# Fitting a nanobody to a bacterial DUF6876 protein

How does a binder cover an oily surface while accommodating the charges and backbone groups around it? That is the problem posed by this site on a bacterial DUF6876 domain-containing protein, where aromatic and aliphatic side chains on a helix lie beside a strand, loops and several charged residues.

The target sequence is: MIDKIKLQAELKHFTGSEQIFYNPLFPKFRYTEGIKFLAQETHCYWLLDFIFINQHCEEIRNTPFQVWKLKVAQDHTATLSVEDGNCNEVKLFKIDYTDFPLEQFDLWFIEGTLILPSEY

The starting nanobody is: ELQLVESGGGLVQAGGSLTVSCAASGDIFSILLMGWSRQAPGKERELVAEITSSGRTSYADTVKGRFTISRDNAKNTLYLQMNSLKPEDTAMYYCAALYESSSGEGYFHWGQGTQVTVSG

The predicted pose of the binder on its target:
């Protein structure tokens, strides 16, 4: 069971990244220490992979600053949307189950690198 | 209306082998990514292995060299060959797919799971 308050407090400590990581399934894309911590603590590597594979979609690929917004409902269904830097929705996805512990969470994808907003 | 149906779970002795499979059916235009996750009693779901439509694979460190993921794209069926099984591999094994419908909508969907129990 993940302590939501402790998780949010730990995530705020990631204000930059010295190391950059990648998934061999997606060799062109990178993620930061904060994203790695999130994925390990919440078991959400599927979410990273979801974001990376969808870079093949032209509308998403052509958006250089992407705001990915995860919203988790009480019944563990979720939506994942991607917006440009001007709050325009580019695409919306449906997720039939996630145990992600926070009701709402944003990730930024900037020129091939996935980061926490605090790491910008 | 996508369905993911896992099968092949069961009881197996430590050191033994088992193959689980997952059949996908329904309104599927393409399956971009498939994978296996597992959940042991009292623990959170963890990613075990993934495979892309092109056949690129990734494995959790705890199963590398023992487990092999594969897929049959013509049958929309995912397999996990598990060798050298250990009691710590005991878990409910869930199939997951990231797919596009015929209308181009993106979905992430979980199966209902198949139990693998390793004794001894």
């Amino acid at each position: 069971m993940i302590d939501k308050i402790k998780l949010q407090a730990e995530l705020k400590h990631f204000t930059g990244s010295e190391q950059i990581f990648y998934n061999p399934l997606f060799p062109k894309f990178r993620y930061t220490e904060g994203i790695k911590f999130l994925a390990q603590e919440t078991h959400c590597y599927w979410l990273l992979d979801f974001i990376f594979i969808n870079q093949h979609c032209e509308e998403i690929r052509n958006t250089p600053f992407q705001v990915w917004k995860l919203k988790v409902a009480q019944d563990h269904t979720a939506t994942l949307s991607v917006e440009d830097g001007n709050c325009n929705e580019v695409k919306l996805f449906k997720i039939d189950y996630t145990d992600f512990p926070l009701e709402q969470f944003d990730l930024w994808f900037i020129e091939g690198t996935l980061i926490l907003p605090s790491e910008y | 209306e996508l369905q993911l149906v896992e099968s092949g779970g069961g009881l197996v002795q430590a050191g033994g082998s088992l193959t689980v499979s997952c059949a996908a059916s329904g309104d599927i235009f393409s399956i971009l990514l498939m994978g296996w996750s597992r959940q042991a009693p009292g623990k959170e779901r963890e990613l075990v292995a993934e495979i892309t439509s092109s056949g690129r694979t990734s494995y959790a460190d705890t199963v590398k060299g023992r487990f092999t993921i594969s897929r049959d794209n013509a049958k929309n069926t995912l397999y996990l060959q598990m060798n050298s099984l250990k009691p710590e591999d005991t878990a409910m094994y869930y199939c997951a797919a990231l797919y596009e419908s015929s209308s181009g909508e993106g979905y992430f969907h979980w199966g209902q799971g198949t139990q693998v129990t390793v004794s001894g």

All structures and binding effects here are computed predictions, not experimental results. Residues are numbered sequentially along each chain, without an antibody numbering scheme. Each candidate is made from, and compared with, the best design so far, called the working design.

## The helix face and its surroundings

What does F108R do in the nanobody's CDR3? It is predicted to be deleterious, so F108 stays. The phenylalanine rests against target W46, F50 and I95, while its backbone hydrogen-bonds to the backbone of target K94 and D96. The arginine variant has no reliably modelled pose, but placing a charge among those nonpolar groups is a plausible cost.

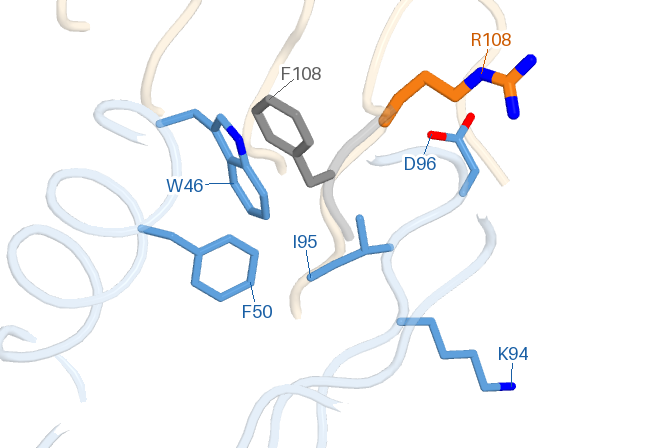
F108R is overlaid on the earlier pose near target W46, F50, K94, I95 and D96, with the old side chain gray, the new one orange and the target blue. These views use one predicted model apiece and draw its polar contacts as dashes; only those that persist from model to model count as bonds in the text.

How does L98F, also in CDR3, fare? Computed binding goes up, and this candidate becomes the working design. Leucine touches target F50 and I53, and phenylalanine extends that reach to N54 and F93. The broader coverage may explain the gain, along with new contacts from nanobody framework residues E44 and R45 to target D99.

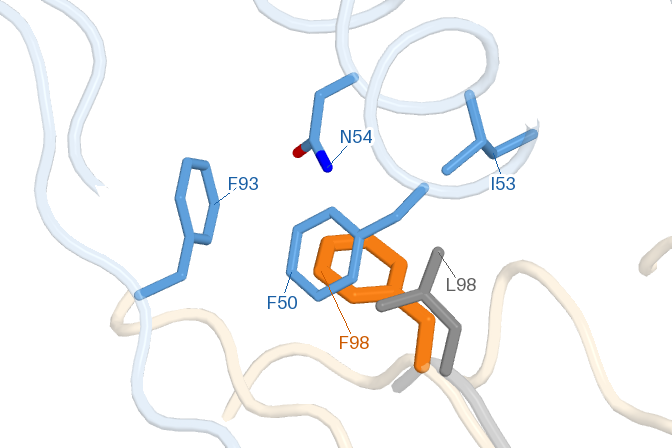
L98F is shown with target F50, I53, N54 and F93.

What if E50K in CDR2 is paired with F108Q? The candidate scores far below the working design, and neither mutation is kept. Nanobody E50 lies against target L25 and D49, and F108 covers the hydrophobic patch around target W46. The pair reverses a charge and makes an oily contact polar, but with no dependable structure and two changes at once, the blame cannot be divided.

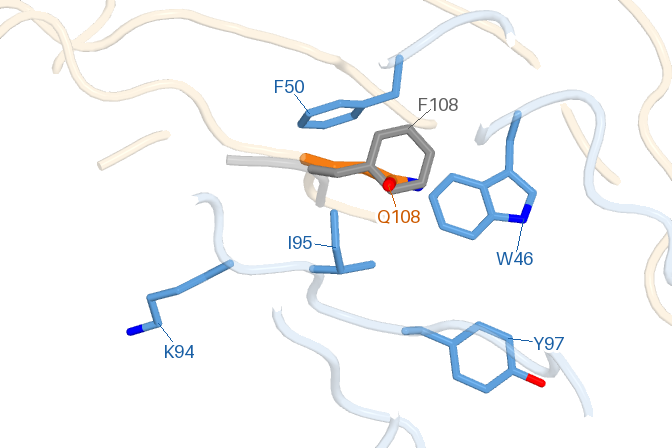
F108Q is shown with target W46, F50, K94, I95 and Y97.

What comes of combining F98I and H109K in CDR3? Together they are expected to enhance affinity, and both carry forward. Isoleucine holds on to target F50 and I53 but gives up N54 and F93. Lysine replaces histidine's hydrogen bond to target D96 with a salt bridge, and nanobody G106 gains a backbone hydrogen bond with target K94. This comparison alone cannot credit either mutation.

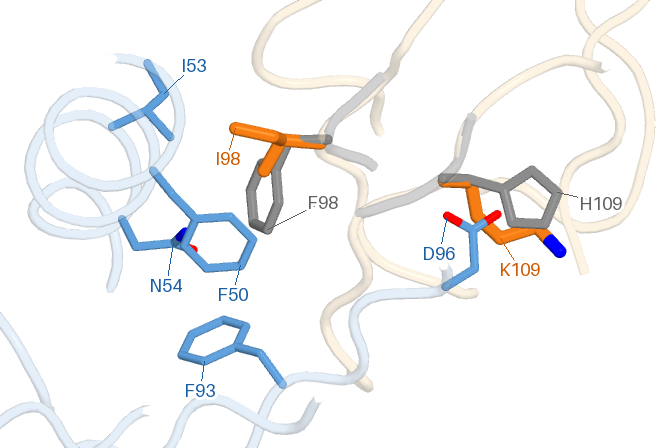
F98I and H109K appear with target F50, I53, N54, F93 and D96.

How about L33F in CDR1 together with F108L? Computed binding goes down sharply, leaving the working design unchanged. Nanobody L33 only grazes target L25, F26, D49 and I53, whereas F108 sits against the hydrophobic patch. One side chain grows as the other shrinks, and the resulting pose is too uncertain to show which matters.

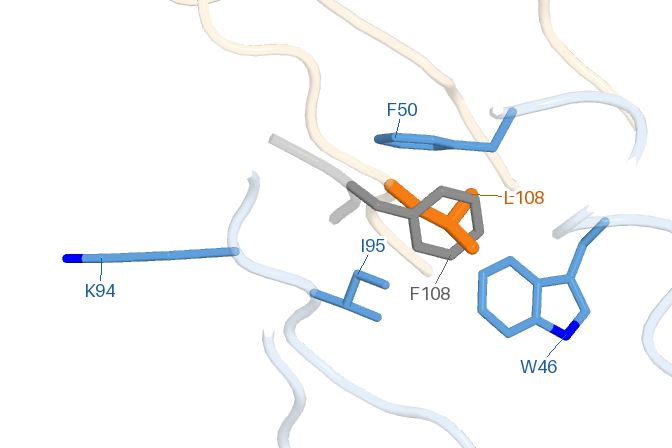
F108L appears beside target W46, F50, K94 and I95.

## The target's L25 loop and strand edge

What is the effect of T52R in CDR2? It is predicted to destabilize the complex greatly and is set aside. Threonine leans on target L25, while the arginine variant cannot be placed with confidence. A long, charged side chain may be a poor match for this nonpolar loop residue.

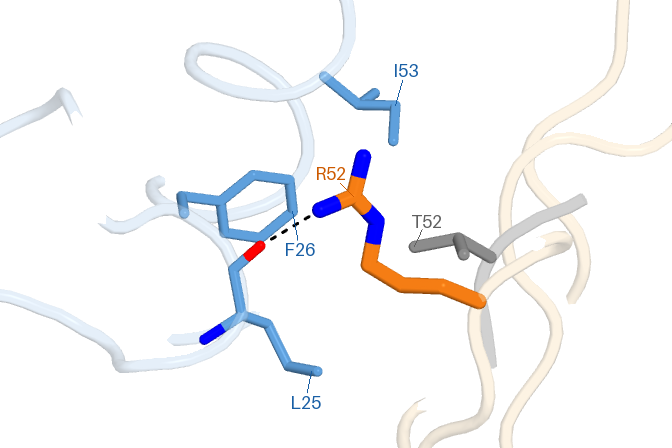
T52R is drawn with target L25, F26 and I53.

Where does Y107I in CDR3 land? It scores far below the working design, so tyrosine remains. Y107 lies against target K94, which isoleucine hardly reaches. An aromatic ring offers a broad face to lysine's hydrocarbon stem, and a new salt bridge from nanobody E105 to target K94 apparently cannot make up for losing it.

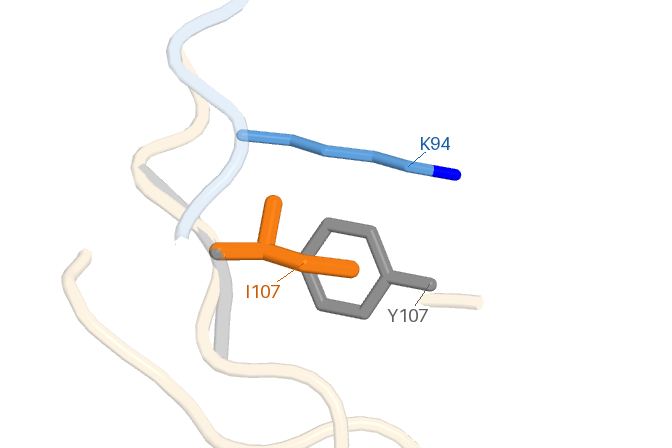
Y107I is drawn beside target K94.

What happens with K109H? It is expected to reduce affinity, and lysine is retained. Histidine still touches target D96, but a hydrogen bond takes the place of the salt bridge. Because I98 is unchanged, this suggests that the lysine's charge contributes to the earlier gain from F98I with H109K.

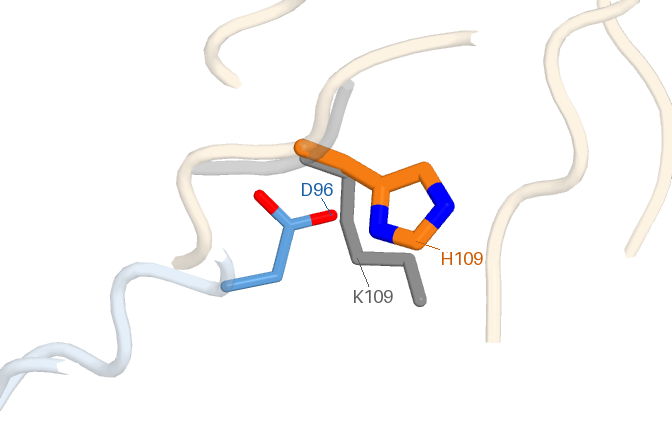
K109H is shown next to target D96.

What does F108L do by itself? It is predicted to be beneficial and joins the working design. Leucine preserves the packing against target W46, F50 and I95 and the backbone hydrogen bonds to K94 and D96, so the contacts do not explain the gain. The result does point to L33F, alone or in combination, as the trouble in the earlier pairing.

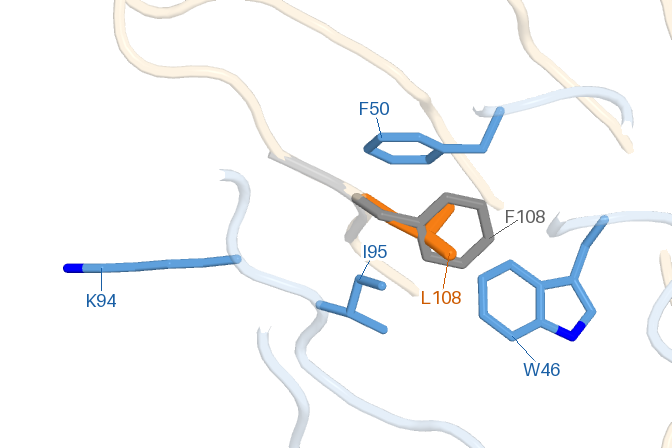
F108L is shown among target W46, F50, K94 and I95.

With L108 in place, how does K109H compare? This time it is predicted to be neutral, and the working design keeps K109. The lysine now only brushes target D96, while histidine hydrogen-bonds to it. There is no salt bridge to lose, which may be why the same mutation behaves differently in this background.

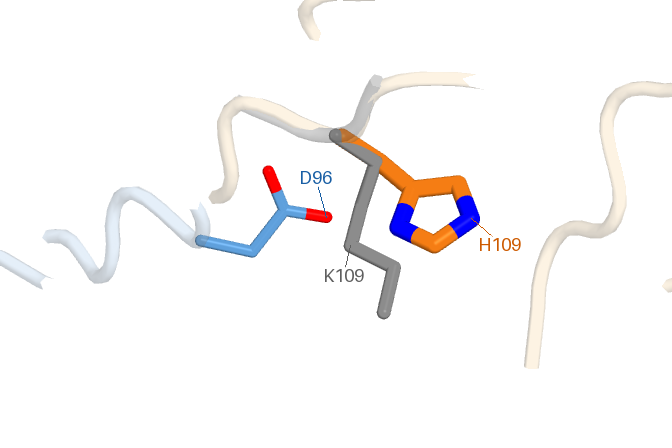
K109H appears alongside target D96.

## The CDR3 backbone and the CDR2 face

What follows from adding a methyl group with G106A? Computed binding goes down steeply, so glycine stays. G106 pairs its backbone with that of target K94, whereas alanine touches target F93 instead. Nanobody L108 also loses its backbone bond to target K94, and nanobody E100 loses a hydrogen bond to target H56 and a salt bridge to target K91. Glycine probably permits a close approach or loop shape that these contacts depend on.

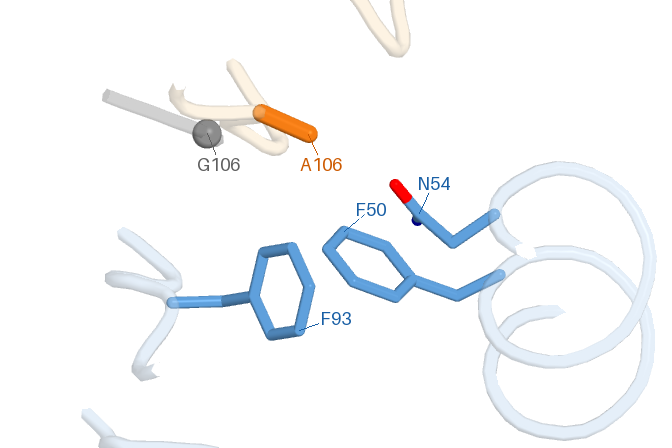
G106A is drawn with target F50, N54 and F93.

How does the charge reversal E50R play out? It is predicted to be strongly deleterious and is not adopted. Nanobody E50 touches target L25 and sits against the like-charged D49, so a positive residue might seem a natural fit. Yet the arginine variant yields no trustworthy pose, and the contacts leave the preference for glutamate unexplained.

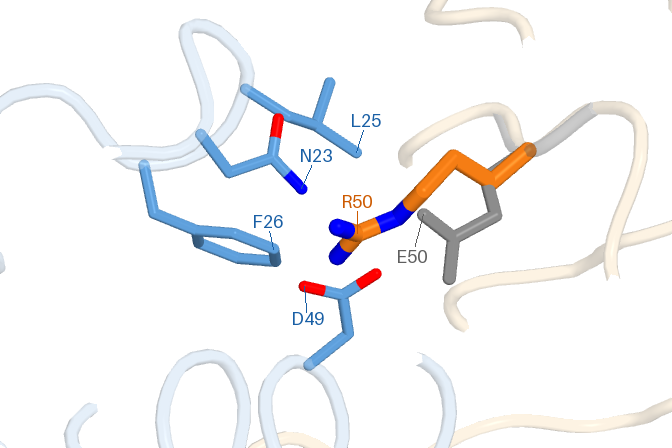
E50R is overlaid on the earlier pose with target N23, L25, F26 and D49.

And G106L, back in CDR3? This candidate scores far below the working design, which retains glycine. Leucine meets target I53 and N54, but the backbone bond to K94 disappears. Nanobody L33 and I98 gain contact with target D49 as E50 loses it, and nanobody E105 forms a salt bridge to target K91 as E100 lets go of K91 and H56. As with alanine, new packing seems a poor trade for the backbone arrangement that glycine allows.

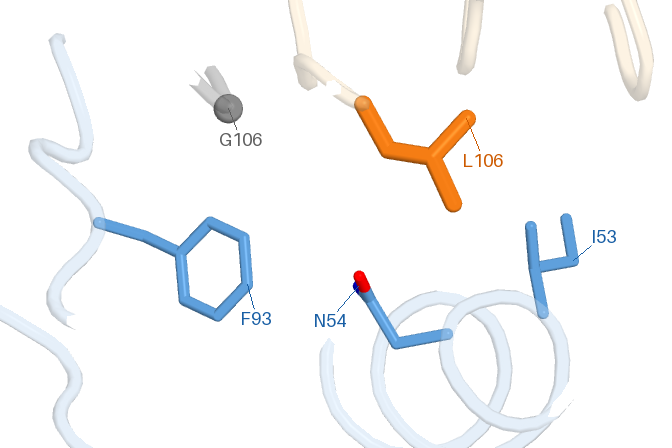
G106L is shown with target I53, N54 and F93.

What does E50K do on its own? It is expected to reduce affinity greatly, so E50 remains. Glutamate's contacts with target L25 and D49 give way to an uncertain pose. Lysine and arginine are both long and positive, so either length or charge could be responsible. E50K may also have been enough to sink the earlier pairing with F108Q, whose separate effect is unknown.

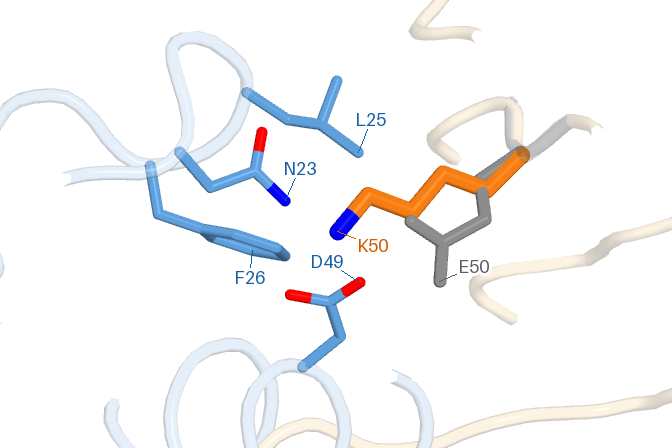
E50K is superimposed on the earlier pose beside target N23, L25, F26 and D49.

## The surfaces around target L25 and W46

How does the complex respond to T52I? The mutation is predicted to stabilize it and enters the working design. Threonine and isoleucine both contact target L25, and both branch close to the backbone. Exchanging the hydroxyl for more hydrocarbon plausibly gives that leucine a better-matched neighbor.

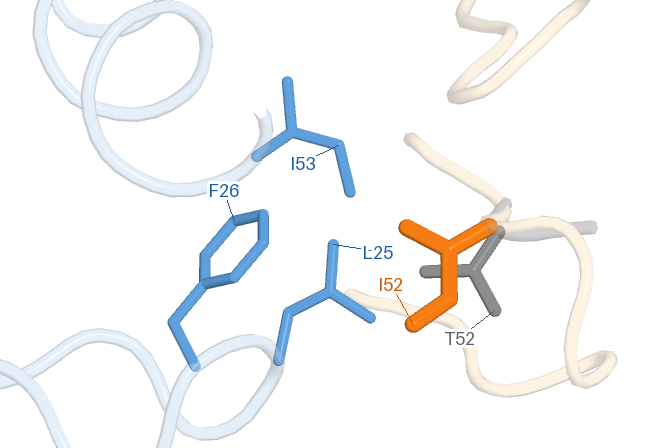
T52I appears with target L25, F26 and I53.

What about L108Y in CDR3? Computed binding goes down, and leucine is kept. Tyrosine maintains the contacts with target W46, F50 and I95 and the backbone bonds to K94 and D96, while nanobody K109 regains its salt bridge to target D96. These contacts do not account for the decline, though leucine's advantage over both aromatic residues suggests that a smaller aliphatic group fits better.

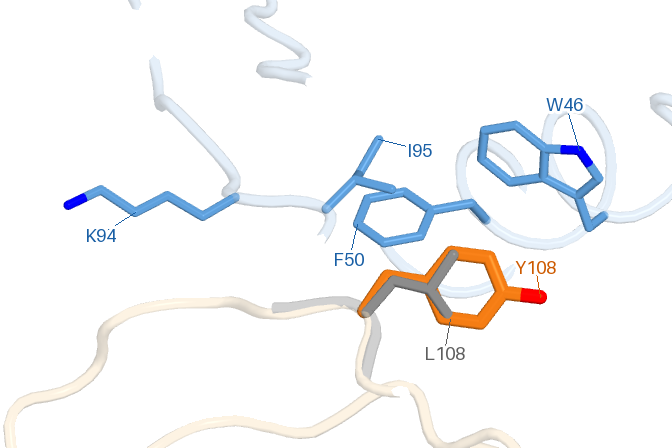
L108Y is drawn among target W46, F50, K94 and I95.

What does I52W bring to CDR2? It is predicted to destabilize the complex severely, so I52 stays. Isoleucine rests on target L25, whereas no convincing pose emerges with tryptophan. Taken with the arginine result, this suggests that room is limited here, whether the large side chain is charged or aromatic.

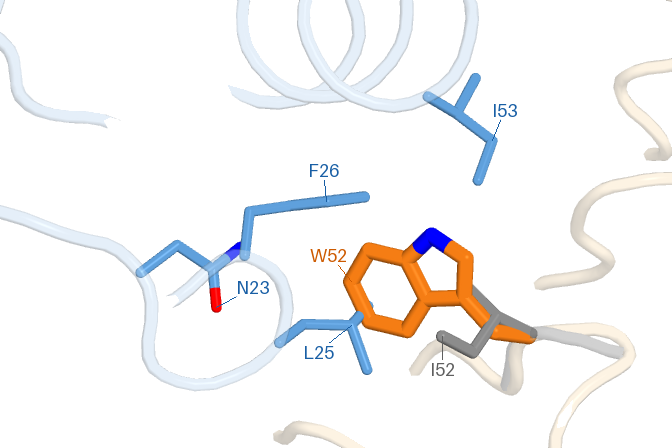
I52W is overlaid on the earlier pose with target N23, L25, F26 and I53.

## The whole interface

The best design of the series carries T52I, L98I, F108L and H109K relative to the starting nanobody. It scores far above the start, and its interface is modelled with confidence.

Its sequence is: ELQLVESGGGLVQAGGSLTVSCAASGDIFSILLMGWSRQAPGKERELVAEIISSGRTSYADTVKGRFTISRDNAKNTLYLQMNSLKPEDTAMYYCAAIYESSSGEGYLKWGQGTQVTVSG

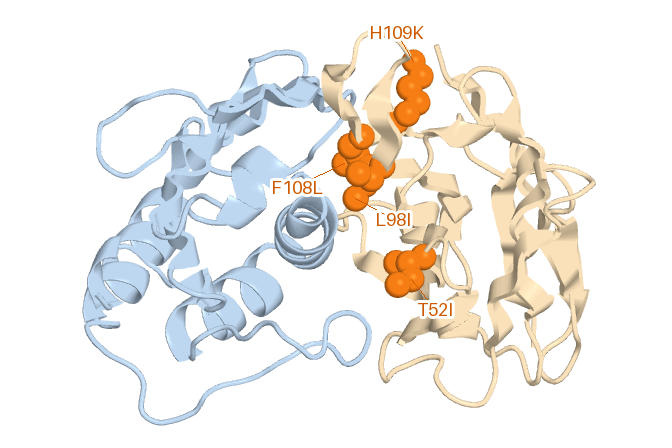
The final complex shows the target in pale blue and the nanobody in pale orange, with side chains that differ from the start as orange spheres.

The predictions favor a CDR3 that covers the target's hydrophobic patch while pairing with its backbone. Nanobody L108 does both, and leucine is preferred there over the aromatic residues tried. I98 adds nonpolar contact with target F50 and I53, although its advantage over phenylalanine is not established. Glycine at 106 and tyrosine at 107 engage target K94 through backbone and side chain, respectively. Framework W110, never varied, continues the interface along target D96 and Y97, while lysine at nanobody position 109 helps in one background and is neutral in another.

In CDR2, the predictions favor a modestly sized hydrophobic residue at 52 against target L25, and glutamate at 50 despite the nearby target D49. They argue against long positive side chains at nanobody position 50, bulky ones at 52, arginine at 108, added side chains at 106, isoleucine at 107 and, less directly, phenylalanine at 33.